The target is a cupin type-2 domain-containing protein from Solirubrobacterales, and the sequence used here may be just one domain of it.

Target sequence: MSAAMRVLHLDETPPVDTPWDGVPAWTPVRRLLDVGAFGVNVQTAAAVGDPLIEPHDETASGHEELYVVLRGSATVTAGDRTVDVRAGSLVFLPDPTVHRSATATAPDTAVLAVGAARGTAYAPPAWEERWARELGLP

Starting design, a 66-residue minibinder: MTEYQRIKAMARAIRPLVREVAARRFPGRELAYSKSEPAGPDSVDVTLYFRDGHDYVSESVRLHVN

Co-folded model of the target and the binder:
């Protein structure tokens, strides 16, 4: 395990379908690359109007989060603010207590999400392992 | 269409009923997502995933549909 780099090509890594209403397809980048210092995943919405970011906040984790739109477009809501975003847009949510969500406005919309807490060692969240187990991932 | 895509489409179709039942039977809990599976010709088994800190707690209900 002394590789100098680990590489993942997203266009060669199909998102994992989920059987849950309200959850986009998931590319578990953190698990696949074994990232230890921050959360990093891709979420993909197939159709216009599908959830891209499930309504939630990060109060329990304390994470600040950065979203990077990789393709397509979406409407992002954080608190009482709403913004339209598209491929190349970056959205930073510094306050973990702010409720956030996103809905795709184009088919095949994908977003990269990165998150960690300032000054706190990162640990993978329990939901990640639960999802991996329920979806049959290694 | 994968089995997961089919299951998700069913859950979307009955979403208003699922949200009503979740609010009625489990008041004050935050429903994060759900899964719906056919249980018979007029029934669906629904697993409700409620947010609980860093994780979820699930509850199961059987719904009758006409």
């Amino acid at each position: 395990m002394s590789a100098a780099m680990r590489v993942l090509h997203l266009d060669e890594t199909p998102p994992v379908d989920t059987p849950w209403d309200g959850v986009p397809a998931w590319t578990p980048v953190r698990r696949l690359l074994d990232v230890g210092a921050f959360g990093v995943n891709v979420q993909t919405a197939a159709a216009v109007g599908d959830p891209l970011i499930e309504p939630h906040d990060e109060t329990a984790s304390g994470h600040e989060e950065l979203y990077v739109v990789l393709r397509g477009s979406a409407t992002v809501t954080a608190g009482d603010r709403t913004v339209d975003v598209r491929a190349g847009s970056l959205v930073f949510l510094p306050d973990p207590t702010v409720h956030r969500s996103a809905t795709a406005t184009a088919p095949d919309t994908a977003v990269l999400a990165v998150g960690a807490a300032r000054g706190t060692a990162y640990a993978p969240p329990a939901w990640e392992e639960r999802w991996a187990r329920e979806l049959g991932l290694p | 269409m994968t089995e997961y895509q089919r299951i998700k489409a069913m859950a979307r179709a009955i979403r208003p009923l699922v949200r009503e039942v979740a609010a009625r039977r489990f008041p004050g809990r935050e429903l994060a997502y759900s899964k719906s599976e056919p249980a018979g010709p007029d029934s669906v088994d629904v697993t409700l995933y409620f947010r609980d800190g860093h994780d979820y707690v699930s509850e199961s209900v059987r719904l009758h549909v006409n």

The site spans an exposed target loop from Asp17 to Val23, a helical stretch from Ala126 to Leu135, and neighboring loop residues such as Asp50, Pro55, His56 and Ala60. It mixes acidic side chains with tryptophans and prolines, and the binder meets it with a helix and three strands.

All structures and binding effects here are computed, not measured. Each round makes substitutions in the best binder so far, the working design, and is judged against it.

## Round 1: Y4K, K8R, H54G

Binder Tyr4 lies against target Asp17, Thr18, Pro19 and Leu135, and Lys8, on the same helix, hydrogen-bonds to Thr18 and Val23. In a binder loop, His54 contacts Ala60 and Ser61 and pairs its backbone with that of Trp127.

Here the substitutions raise predicted binding, and the variant becomes the working design. Lys4 and Arg8 both form salt bridges with target Asp17, Gly54 keeps the backbone bond, and binder Tyr49 gains a hydrogen bond to Glu134. Better charge pairing is a plausible reason, though no single change can take the credit.

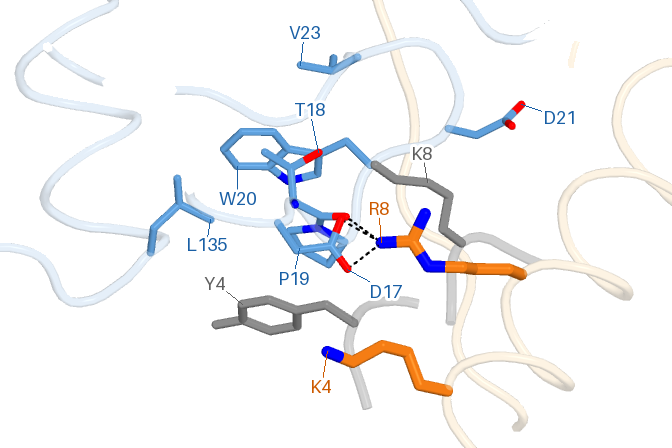
K8R and Y4K beside target Asp17, Thr18 and Pro19, with old side chains gray, new ones orange and target residues blue. Dashes in these pictures mark polar contacts in a single prediction; the discussion ignores those that don't recur across predictions.

## Round 2: R15Y, Y33R, G53F

The binder's helical Arg15 forms a salt bridge with target Asp21. Tyr33, on the first strand, rests against Trp20, Val23 and Trp131 and hydrogen-bonds to the last, while loop residue Gly53 grazes Ala60.

The variant sharply reduces predicted binding, and no reliable complex emerges. Giving up a charge pair and an aromatic contact together may be too costly.

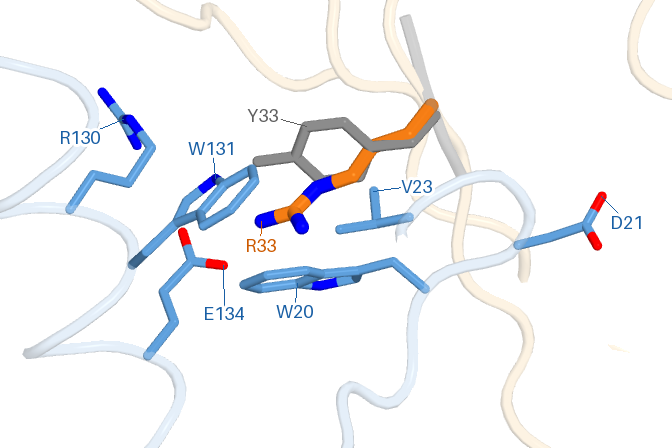
Y33R, overlaid on the earlier pose, among target Trp20, Val23 and Trp131.

## Round 3: L31F

Binder Leu31 sits in a loop ahead of the first strand, without lasting target contact.

The L31F variant loses much of its predicted affinity and cannot be placed with confidence. Contacts do not explain this; the bulkier ring may disturb the binder's own fold.

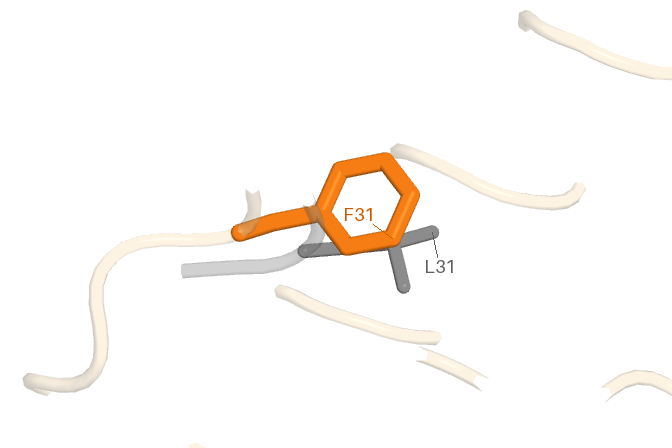
L31F, with no target residue near enough to draw.

## Round 4: K4R, S34M, Y49F

Binder Lys4 pairs with target Asp17, and Ser34 on the first strand shares a backbone hydrogen bond with Asp21. Tyr49, on the second strand, touches Trp20 and hydrogen-bonds to Glu134.

Predicted binding goes down. Arg4 and Met34 preserve the old bonds, and Met34 also leans on Asp21, but Phe49 only brushes Trp20 and has no hydroxyl for Glu134. Which change is responsible cannot be told from this round.

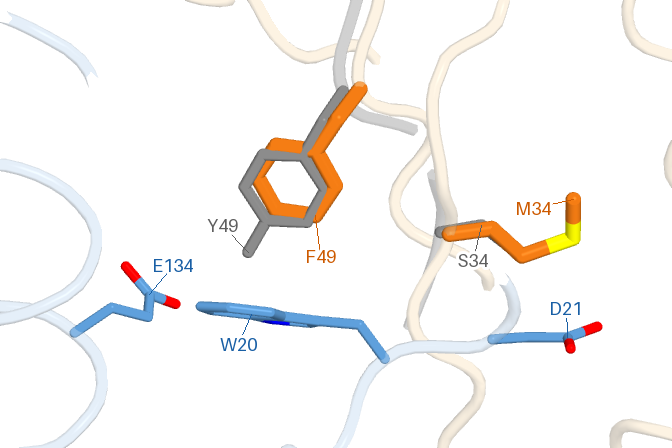
S34M and Y49F near target Trp20, Asp21 and Glu134.

## Round 5: G54S, D55G, Y56R

These binder positions lead into the third strand, facing the target's helical stretch. Gly54 bonds to the Trp127 backbone, Asp55 touches Ala126 and pairs with Arg130, and Tyr56 lies against Trp127 and Arg130, bonding to the latter through its own backbone.

The substitutions greatly weaken the modelled association, leaving no dependable pose. Removing an acid and adding a base beside target Arg130 probably turns attraction into repulsion.

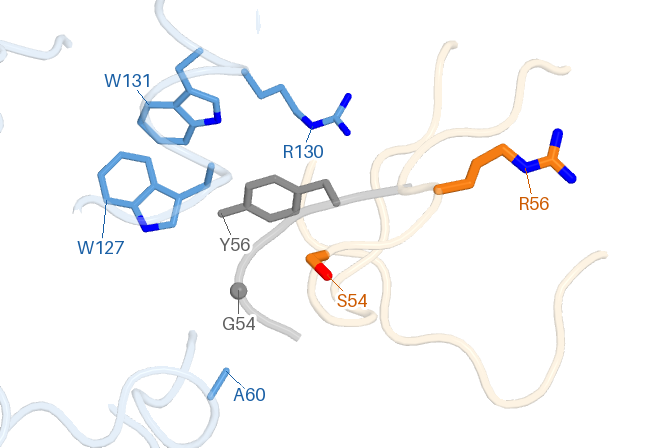
Y56R and G54S, overlaid on the earlier pose, near target Ala60, Trp127 and Arg130.

## Round 6: A11R, R12Q

On the binder helix, Ala11 makes only slight contact with target Asp21, as does Arg12 with Asp50.

Here the pair lowers predicted binding. Arg11 reaches Pro19 and Gln12 stays marginal, while binder Arg8 trades its salt bridge with Asp17 for one with Asp50. Moving the positive charge along the helix may draw Arg8 away from a better partner.

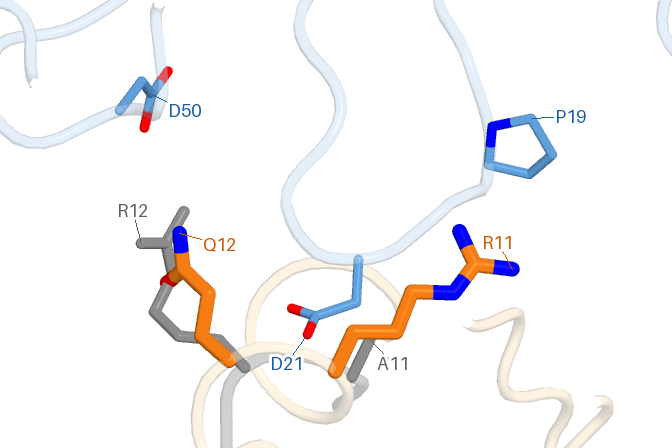
A11R and R12Q near target Pro19, Asp21 and Asp50.

## Round 7: I7D, R19Q

Neither Ile7 nor Arg19, both on the binder helix, has a persistent contact with the target.

The variant improves predicted binding and becomes the working design. Asp7 just reaches target Pro19, and Gln19 stays clear. Binder Lys4 now lies along Thr18 and Pro19, swapping its Asp17 salt bridge for a bond to that residue's backbone. Arg8 also meets Pro19, and Tyr49 loses its bond to Glu134. The benefit seems indirect, perhaps a closer seating of the helix on the loop.

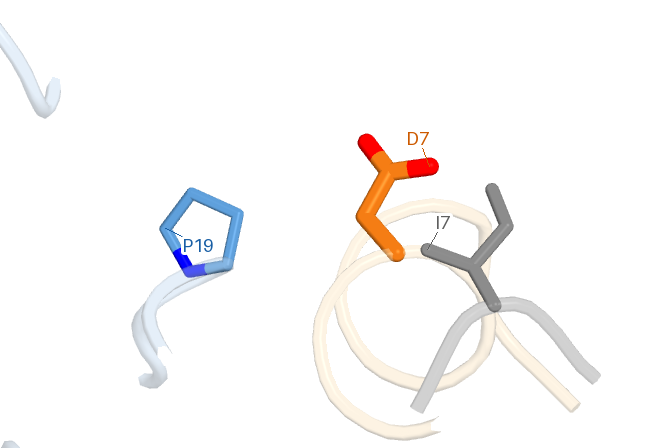
I7D beside target Pro19.

## Round 8: K35E, G54A

Binder Lys35, on the first strand, lies against target Pro19 and Trp20. Gly54 holds its backbone bond to Trp127.

This variant loses a great deal of predicted affinity. Both new residues keep those contacts, though binder Arg8 leaves Trp20. Glu35 may be repelled by the acidic loop, or the added methyl at 54 may fit poorly; the contacts settle neither possibility.

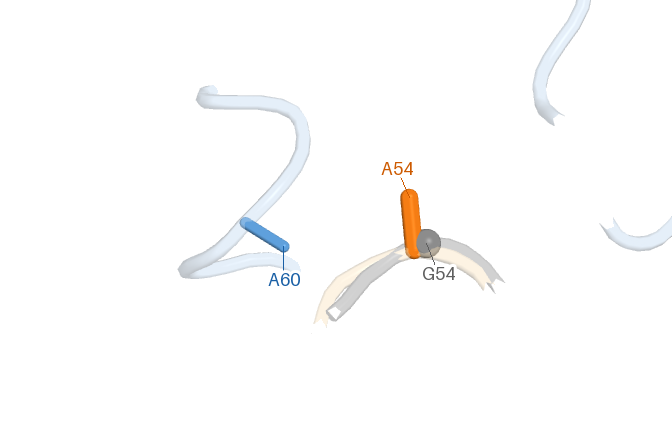
G54A beside target Ala60.

## Round 9: K4E, R8Y, Y49K

Binder Lys4 runs along target Asp17 to Pro19. Arg8 pairs with Asp17, bonds to the Thr18 backbone and touches Pro19 and Trp20, while Tyr49 skims Trp20 and Glu134.

Predicted binding goes down steeply, and the complex becomes uncertain. A likely contributor is that target Asp17 now faces an acid and a neutral ring in place of two bases.

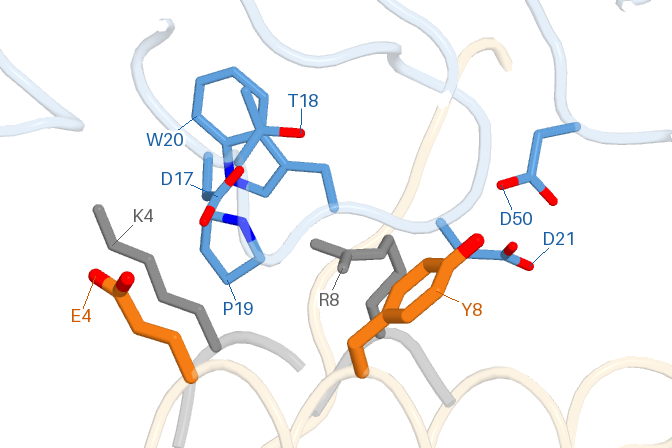
R8Y and K4E along the target loop from Asp17 to Asp21.

## Round 10: R15Q, S34G, Y56L

Binder Arg15 and Ser34 hold target Asp21 by a salt bridge and a backbone bond. Tyr56 nestles against Trp127, Arg130 and Trp131.

The substitutions greatly weaken the predicted association, with no trustworthy placement. Glutamine lacks the charge, glycine may loosen the strand, and leucine offers no flat face to the tryptophans, so any of them could contribute.

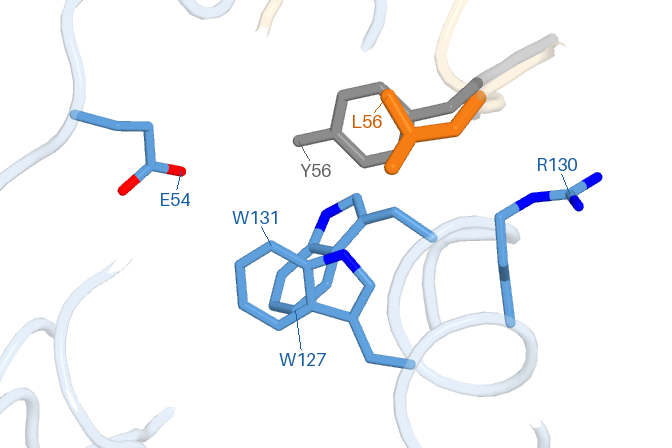
Y56L, overlaid on the earlier pose, near target Trp127, Arg130 and Trp131.

## Round 11: R12W, R51T

In the current working design, binder Arg12 forms salt bridges with target Asp21 and Asp50. Arg51, on the second strand, bonds to the Pro55 backbone and touches His56.

Here the pair lowers predicted binding markedly, and the binder shifts. Trp12 settles against target Gly22, Pro51 and Pro55, Thr51 loses touch, and binder Arg8 releases Asp17. New hydrogen bonds from binder Ser34 and Ser36 to Asp21 apparently cannot replace what the long, charged side chains supplied.

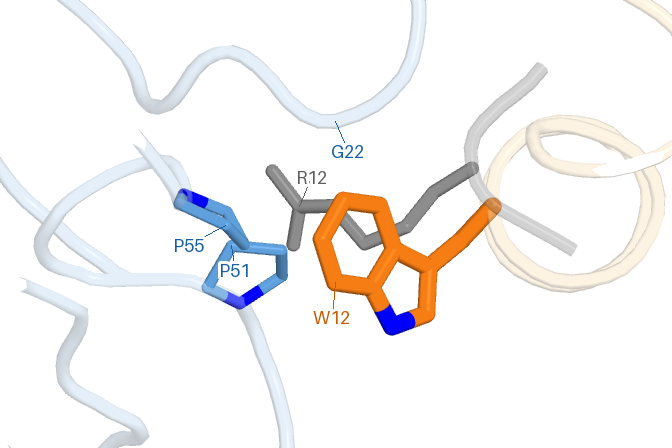
R12W near target Gly22, Pro51 and Pro55, with the old binder overlaid on the new pose.

## Round 12: D7E, R8I

Binder Asp7 lightly touches target Pro19, while Arg8 engages the loop from Asp17 to Trp20.

The variant strongly reduces predicted binding. Neither new residue holds a target contact, and binder Lys4 slips off Thr18 and Pro19. Isoleucine has neither the reach nor the hydrogen-bond donors of arginine, making it the likelier cause.

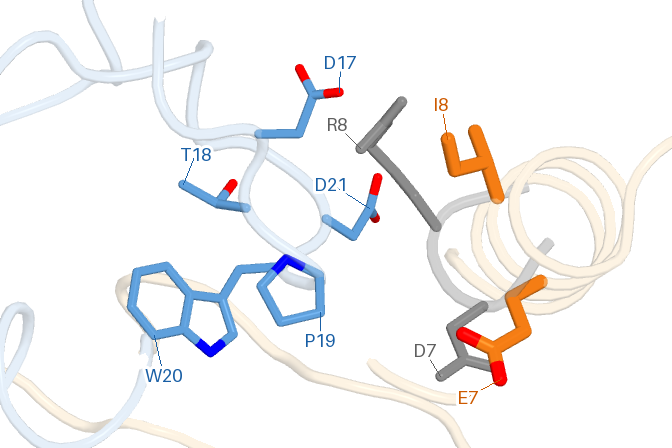
R8I and D7E beside target Asp17, Thr18, Pro19 and Trp20.

## Round 13: R15K, G54A

Binder Arg15 pairs with target Asp21, and Gly54 with the Trp127 backbone.

The variant loses substantial predicted affinity, although both interactions survive. Binder Lys4 leaves Thr18, and Tyr49 regains its Glu134 bond, which explains little. G54A is shared with round 8, suggesting that alanine suits this loop poorly, but it is never tested alone, and histidine here still allowed a complex at the start.

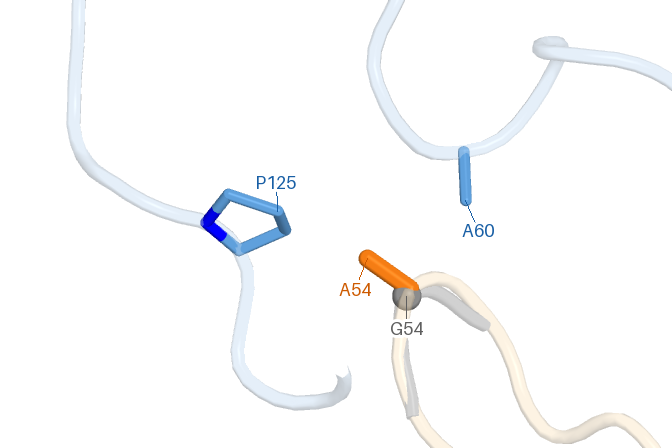
G54A near target Ala60 and Pro125.

## Round 14: R15L, D55S, Y56W

Binder Arg15 and Asp55 form salt bridges with target Asp21 and Arg130, respectively, and Tyr56 sits by Trp127 and Trp131.

Predicted binding goes far down, and no convincing pose remains. Two charge pairs are removed at once, so the result says little about the larger ring alone.

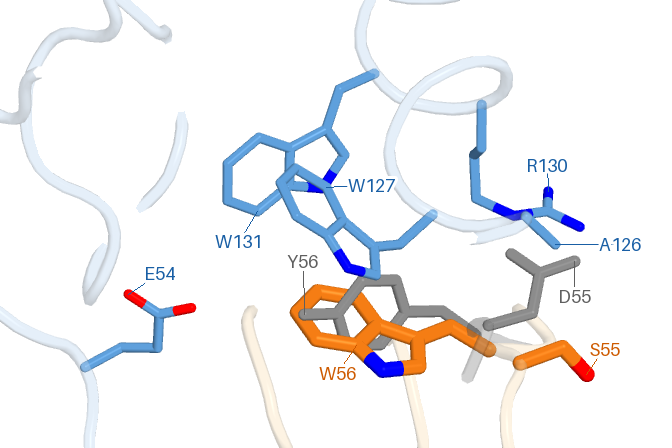
Y56W and D55S, overlaid on the earlier pose, near target Ala126, Trp127, Arg130 and Trp131.

## Round 15: Y56Q

Binder Tyr56 fits against target Trp127, Arg130 and Trp131, with its backbone bonded to Arg130.

Y56Q severely weakens the modelled association, leaving the binder without a reliable position. Glutamine could make the same backbone bond, so this single change points to the tyrosine side chain, probably its fit against the tryptophans and arginine.

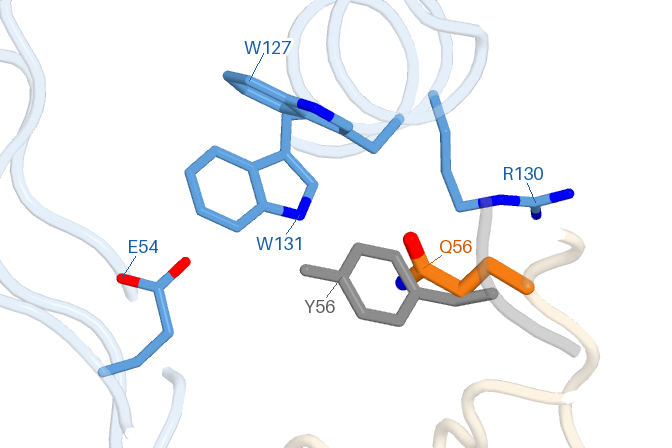
Y56Q, overlaid on the earlier pose, near target Trp127, Arg130 and Trp131.

## Round 16: A11R, E30L, Y33E

Binder Ala11 grazes target Asp21, and loop residue Glu30 grazes Pro55 and His99. Tyr33 contacts Trp20, Val23 and Trp131.

Here the substitutions lower predicted binding considerably, and the pose moves. Arg11 meets Pro19 and Asp21, while Leu30 makes no lasting contact. Glu33 still touches Trp20, bonds to Trp131 and gains a salt bridge with Arg130, but no longer rests on Val23 or Trp131. Polar contacts seem a poor trade for the ring, though the binder helix also loses contacts with Thr18 and Pro19.

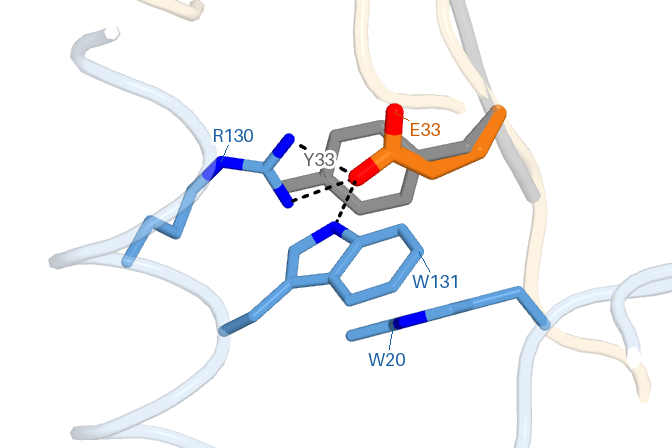
Y33E near target Trp20, Arg130 and Trp131, with the old binder overlaid on the new pose.

## Round 17: Y49F

Binder Tyr49 has only faint contact with target Trp20 and Glu134, its hydrogen bond having gone in round 7.

Y49F greatly improves predicted binding and is carried forward. Phe49 rests against Glu134, and shedding a hydroxyl without a steady partner may let the ring sit closer at less cost in displaced water. The loss in round 4 may therefore have come from K4R or S34M, or from the earlier background, where that hydroxyl was bonded.

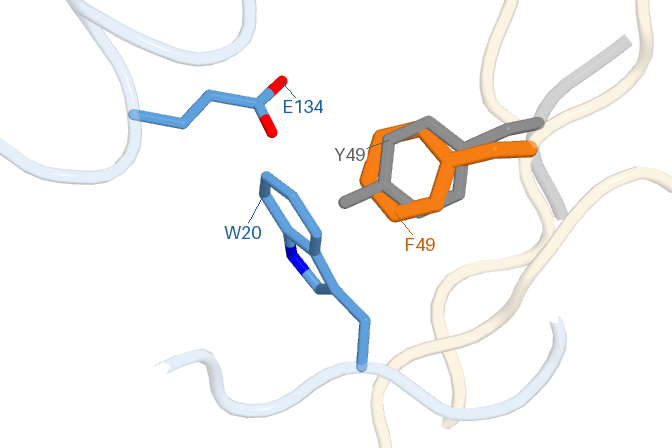
Y49F near target Trp20 and Glu134.

## What the target favors

The best design is the round 17 variant, carrying Y4K, I7D, K8R, R19Q, Y49F and H54G. It has a confidently modelled interface and is predicted to bind far better than the start.

Final sequence: MTEKQRDRAMARAIRPLVQEVAARRFPGRELAYSKSEPAGPDSVDVTLFFRDGGDYVSESVRLHVN

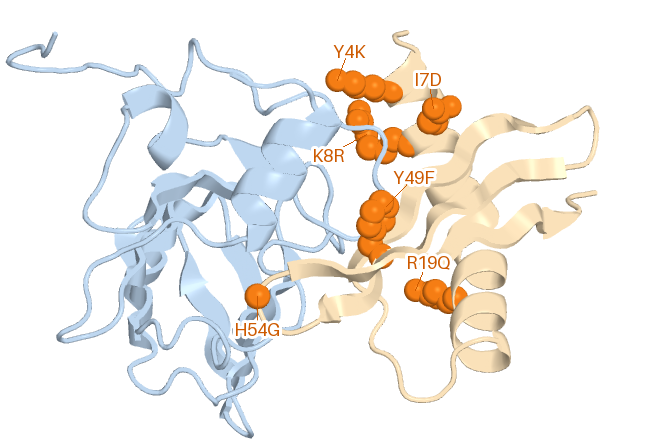
The final complex, with the target pale blue, the binder pale orange and side chains that differ from the start as orange spheres.

Along the target's acidic loop, the predictions favor long, basic side chains on the binder helix: Lys4 and Arg8 over Asp17 to Pro19, and Arg12 and Arg15 at Asp21. The first strand adds the Ser34 backbone bond to Asp21 and Lys35 against Pro19, while binder Arg51 reaches target Pro55 and His56.

Around the target's tryptophans, they favor aromatic rings: binder Tyr33 between Trp20 and Trp131, Tyr56 against Trp127 and Trp131, and Phe49 beside Glu134. Binder Gly54 bonds to the Trp127 backbone, and the acidic Asp55 complements Arg130.

They disfavor stripping positive charge from the loop-facing positions, replacing binder Tyr33 or Tyr56, enlarging Gly54 and putting phenylalanine at 31. Only the preferences at 31, 49 and 56 rest on single substitutions; the others are inferred from contacts and combined changes.